The target is a YlxR domain-containing protein from the Terrabacteria group. Its binding site spans strands, helices and loops, mixing positively charged side chains with nonpolar patches and exposed backbone.

Target sequence: MKKVPQRMCVGCGQMRPKKELIRIVRTPEGAIELDTSPSGKRPGRGAYLCPDSQCLAKAVKGKRLERSLEQPISDEVWTQLEAQLGTVKAE

The starting design, a helical minibinder of 94 residues: GGGDEEEDDIVEYVAQAIFEYLRPYVLRYLRRHVRASYRRLRRHFRRRTRRAARRLLRRLGVRFTRRLYRRIARTYFDMLGSSAHQLLENYLNQ

Computed backbone of the complex, before any changes:
Amino acid sequence: MKKVPQRMCVGCGQMRPKKELIRIVRTPEGAIELDTSPSGKRPGRGAYLCPDSQCLAKAVKGKRLERSLEQPISDEVWTQLEAQLGTVKAE
Amino acid sequence: GGGDEEEDDIVEYVAQAIFEYLRPYVLRYLRRHVRASYRRLRRHFRRRTRRAARRLLRRLGVRFTRRLYRRIARTYFDMLGSSAHQLLENYLNQ
Repeated sequence: MKKVPQRMCVGCGQMRPKKELIRIVRTPEGAIELDTSPSGKRPGRGAYLCPDSQCLAKAVKGKRLERSLEQPISDEVWTQLEAQLGTVKAE
Repeated sequence: GGGDEEEDDIVEYVAQAIFEYLRPYVLRYLRRHVRASYRRLRRHFRRRTRRAARRLLRRLGVRFTRRLYRRIARTYFDMLGSSAHQLLENYLNQ
């Protein structure tokens, strides 16, 4: 028997299966990107978000993602994350 | 090969269990130290994490080794660091 790993969404605060969440990674170099790797194990500190516009909005407005990653997030990076999330949600 | 995937499952399971077990203690600490950094949280909970991991591995019949513990701790503290302030926010908004 295998239990599914769970993580907490930084938007809504719910524990959900890790594979249902989008991982956003702060790389060792300091870049902030979506972790699109098949394993979801890109090096760096991760934060997790539901693929849901309300959860993204909460993470933006409350600066929840910035607190989780302990790094400021520029508007340009926010725009890139929103575009990447839109692509993932279309699936 | 195959042993690595089973070990990955053990690491995830134990880290998840530690996360749930220590949740009330983390919340109590954060209520008193609302701006605590990841490094401070890791330092404060290091001993309790090790104790919990040892206990959980014993219940699973899995030998406690330094290498396995390091993997569990890394996984747990990554979870803690990414979740800590949201945990506090959730608590305060009840």

Every structure and every effect on binding described here is computed rather than measured. Each mutant is made from, and compared with, the current lead, which at first is the starting design. Mutations are always in the binder.

What's the verdict on M79D+S82P?

Prediction: Unfavourable, with far weaker binding. In the binder's third helix, M79 rests against target R7, and the backbone of S82 hydrogen-bonds to target S68. The mutant has no reliable bound structure. Proline may distort the helix, and aspartate lacks methionine's long nonpolar surface, but their effects cannot be separated.

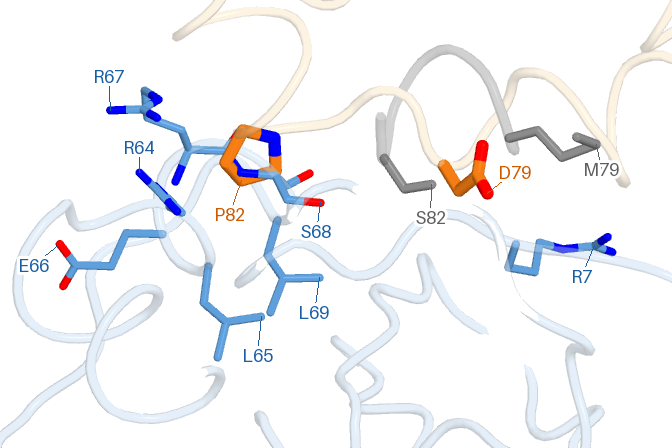
M79D+S82P, overlaid on the lead's pose near target R7 and S68, with old side chains gray, new ones orange and target residues blue. Dashes in these pictures mark polar contacts in a single prediction; only those that persist from model to model count as bonds in the text.

Could you tell me whether E12R+Q16M tends to improve or spoil binding?

Prediction: It tends to spoil it badly. In the first helix, binder E12 forms salt bridges with target R7 and K18, while binder Q16 hydrogen-bonds to the backbone of target Q6. Arginine reverses the charge and methionine removes the amide. Either could explain why the mutant cannot be placed with confidence.

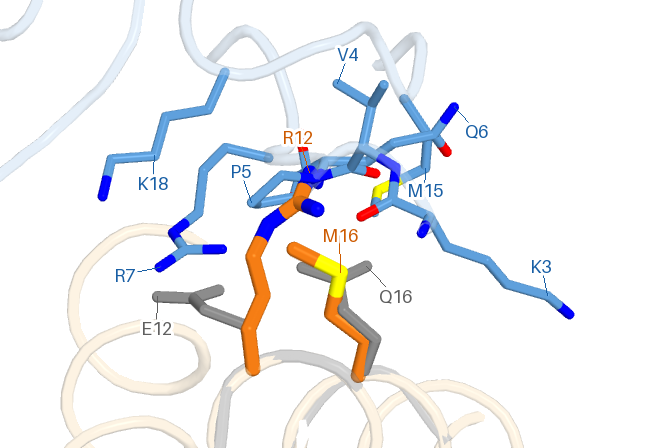
E12R+Q16M, overlaid on the lead's pose near target Q6, R7 and K18.

Is this binder improved by Q86W?

Prediction: It appears not; binding worsens. Binder Q86, in the third helix, lies against target M8 and G13. With tryptophan the docking becomes uncertain, perhaps because its double ring is too bulky for this spot.

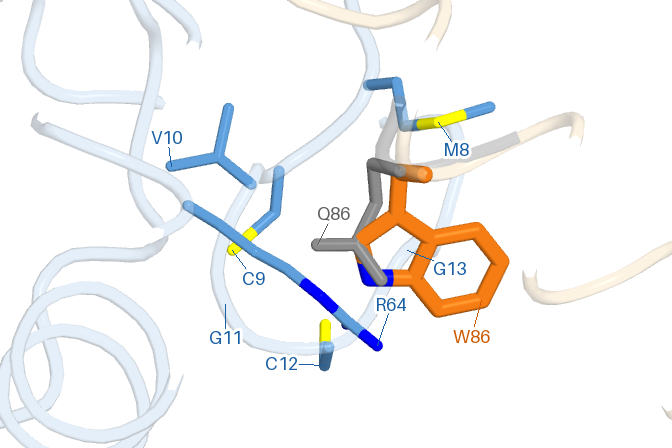
Q86W beside target M8, V10, G13 and R64.

May I ask whether E12F is bad news for binding?

Prediction: Yes, it's very bad news. Binder E12 touches target P5 as well as pairing with R7 and K18. Phenylalanine could in principle lie against a proline, but it cannot form salt bridges. No convincing complex emerges, which suggests that the negative charge matters here.

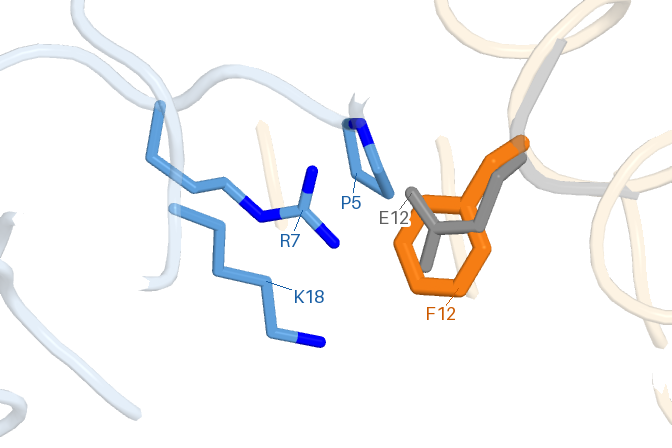
E12F, overlaid on the lead's pose near target P5, R7 and K18.

Does Q86D compromise binding relative to the current lead?

Prediction: Yes, severely. Glutamine's contacts with target M8 and G13 give way to an unresolved binding mode. Aspartate is shorter and charged, and burying it against methionine probably costs too much of its favourable contact with water.

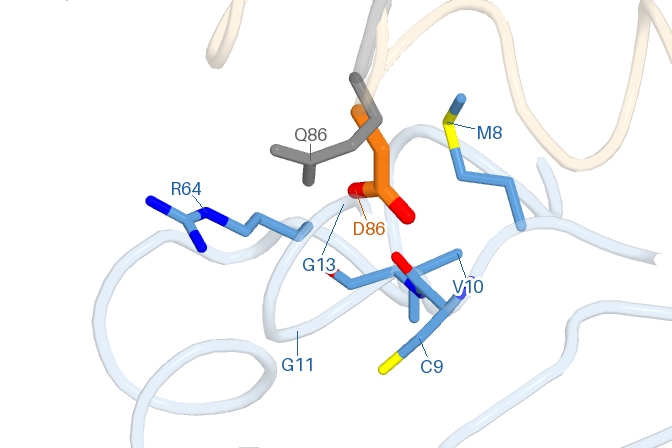
Q86D, overlaid on the lead's pose near target M8, V10 and G13.

How would you summarise the binding consequence of D78L?

Prediction: Greatly reduced binding. Binder D78, in the third helix, only grazes target G44 and R45, yet the leucine mutant has no dependable placement. Such light contacts do not explain so large a loss.

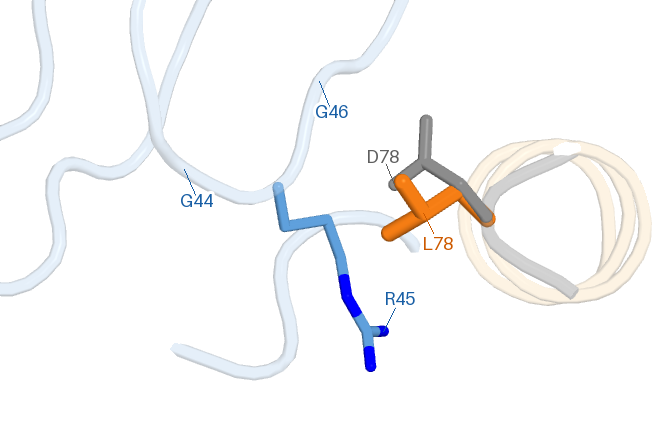
D78L, overlaid on the lead's pose near target G44, R45 and G46.

What's the verdict on Y38E?

Prediction: Unfavourable, with weaker binding. Binder Y38, in the second helix, leans on target R45 and hydrogen-bonds through its own backbone to target E70. Glutamate gives up the ring and may be repelled by E70, although the mutant's position is too uncertain to confirm this.

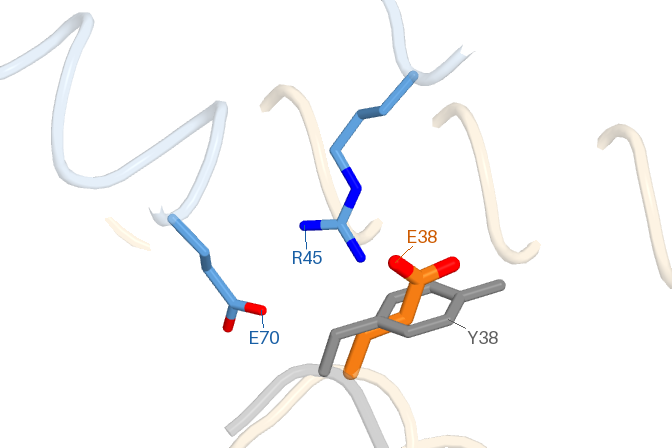
Y38E, overlaid on the lead's pose near target R45 and E70.

Would you let me know whether E89Q tends to improve or spoil binding?

Prediction: It tends to spoil it, by a wide margin. Binder E89, in the third helix, forms salt bridges with target R64 and R67. Glutamine is nearly the same size but neutral, so lost charge is the likely reason that no trustworthy complex remains.

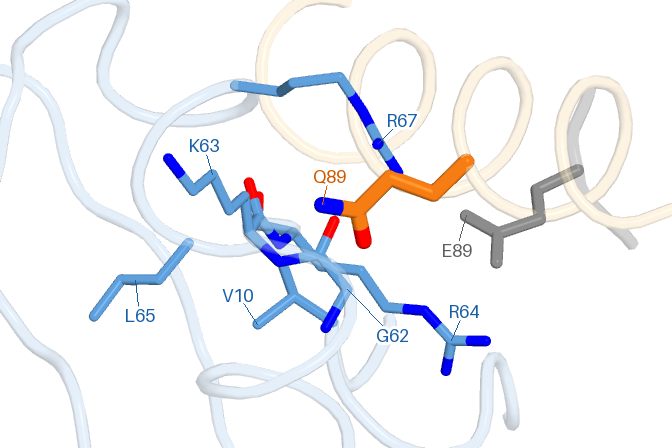
E89Q, overlaid on the lead's pose near target R64 and R67.

Is this binder improved by D78N?

Prediction: It appears not; binding worsens sharply. Asparagine keeps the approximate shape of the aspartate that brushes target G44 and R45, yet the docking is again unclear. Since leucine and asparagine both remove the charge, longer-range attraction to this basic site may be what D78 provides.

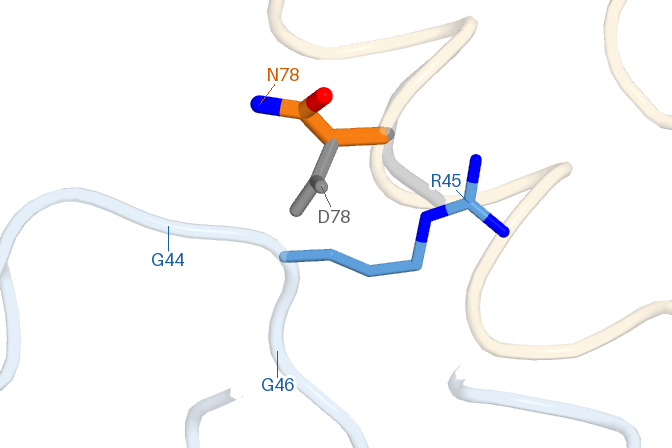
D78N, overlaid on the lead's pose near target G44, R45 and G46.

If you don't mind my asking, is Q86V bad news for binding?

Prediction: No, it's good news. Valine keeps the contact with target M8 and trades G13 for V10 and R64. A compact nonpolar side chain seems to suit this patch better than polar glutamine, charged aspartate or bulky tryptophan. This mutant becomes the current lead.

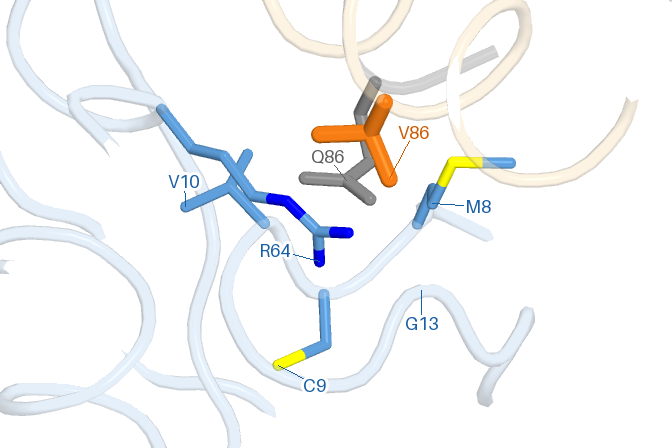
Q86V beside target M8, V10, G13 and R64.

Does Q16N compromise binding relative to the current lead?

Prediction: No, it's a large improvement. Like glutamine, asparagine touches target Q6 and hydrogen-bonds to its backbone. Elsewhere, binder F19 gains contact with target M8, while binder Y38 loses its backbone hydrogen bond to target E70. The shorter amide may let the first helix settle more snugly, though the contacts hardly account for the size of the gain. Q16N joins Q86V in the current lead.

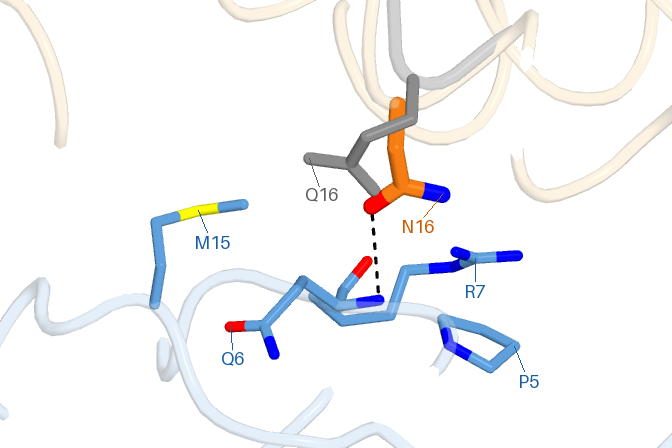
Q16N beside target P5, Q6, R7 and M15.

Can you summarise the binding consequence of T75W?

Prediction: Greatly reduced binding. Binder T75, in the third helix, is only just in reach of target R7. Tryptophan leaves the complex poorly defined, possibly by crowding an arginine that binder E12 and M79 both contact.

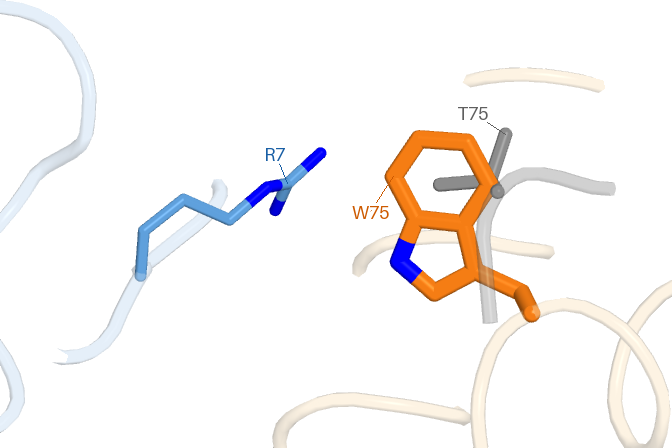
T75W beside target R7.

What's the verdict on H85Y?

Prediction: Unfavourable, with weaker binding. In the current lead, H85 on the third helix nestles among target R64, R67 and S68, hydrogen-bonding to S68 and the backbone of R64. Tyrosine retains only the R67 contact, and binder N16 loses its packing against target Q6. The longer side chain probably cannot reproduce histidine's hydrogen-bond geometry.

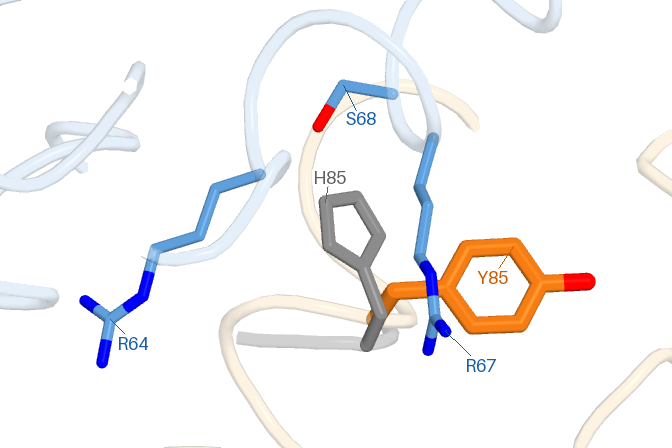
H85Y beside target R64, R67 and S68.

Could you tell me whether E89W tends to improve or spoil binding?

Prediction: It tends to spoil it. Tryptophan lies against target R64, but the salt bridges to R64 and R67 disappear. Binder Y38 regains its backbone hydrogen bond to target E70, apparently too little compensation. As with E89Q, the result points to a need for negative charge.

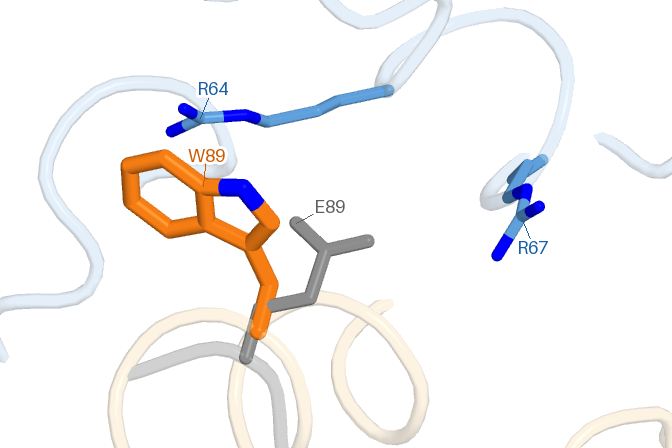
E89W beside target R64 and R67.

Is this binder improved by D9E+Y38Q?

Prediction: It appears so. In the current lead, Y38 only skims target R45 and E70, whereas glutamine hydrogen-bonds to target R45 and the S68 backbone and rests against E70. In the first helix, binder D9 has no lasting contact, and glutamate just reaches target M1. Binder D8 loses its salt bridge to target K41, and binder F19 its contact with target M8. The new hydrogen bonds may outweigh these losses, but neither mutation is tested alone. Both are carried forward.

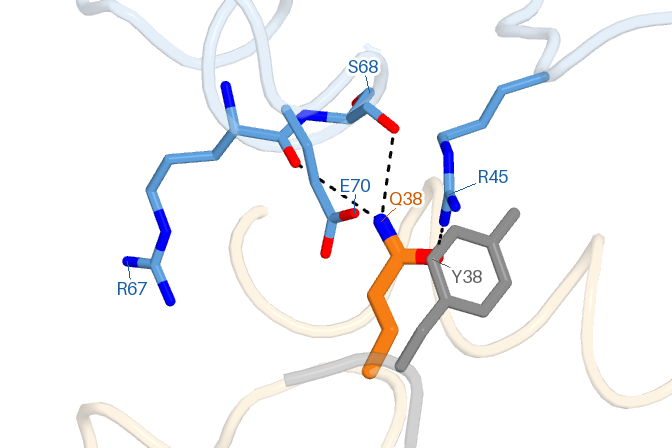
Y38Q beside target R45, R67, S68 and E70.

May I ask whether E9I+L60I is bad news for binding?

Prediction: No, neither good nor bad. Isoleucine at binder position 9 gives up a faint contact with target M1. Position 60, in the binder's second helix, makes no steady contact with either side chain. Both seem peripheral, and the current lead stays.

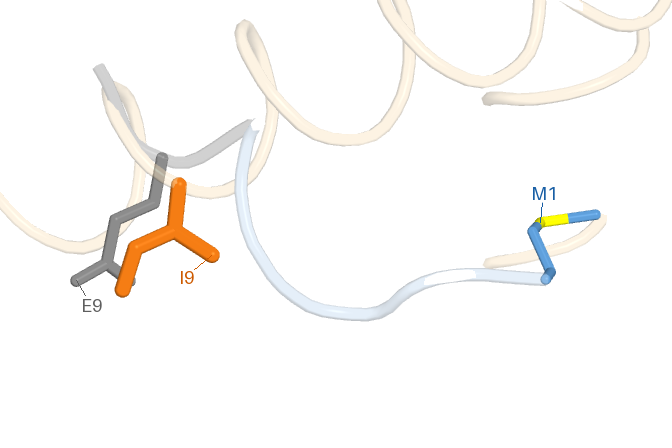
E9I beside target M1.

The best design overall carries D9E+Q16N+Y38Q+Q86V. It is predicted to bind far better than the start, with a confidently modelled interface.

Its sequence: GGGDEEEDEIVEYVANAIFEYLRPYVLRYLRRHVRASQRRLRRHFRRRTRRAARRLLRRLGVRFTRRLYRRIARTYFDMLGSSAHVLLENYLNQ

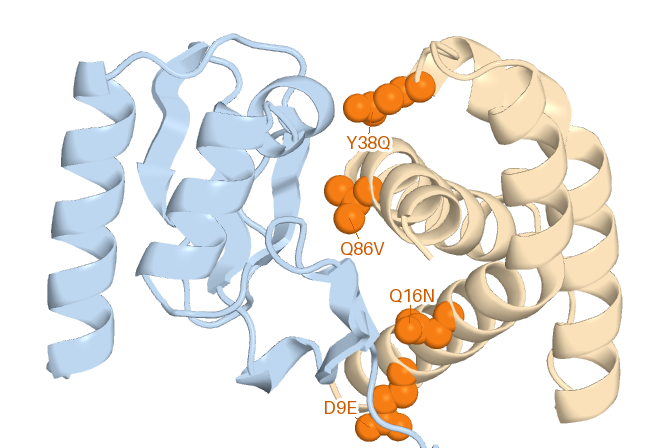
The whole final complex, with the target pale blue, the binder pale orange and the side chains of D9E+Q16N+Y38Q+Q86V as orange spheres.

What does this target want from a binder?

The predictions favour acidic side chains facing its basic ones: binder E12 against target R7 and K18, and binder E89 against target R64. They also favour keeping binder D78, despite its light contact. At binder position 86 they prefer compact, nonpolar valine against target M8 and V10, in an interface where binder F19, M79 and L87 cover target M15, R7 and M8, respectively.

They also favour polar side chains that reach the target's backbone: binder N16 to target Q6, binder H85 to target R64 and, tested only alongside D9E, binder Q38 to target S68.

On the binder, the predictions argue against removing the charge at 12, 78 or 89, placing an acid at 38 or 86, introducing tryptophan at 75 or 86 or tyrosine at 85, and combining aspartate at 79 with proline at 82.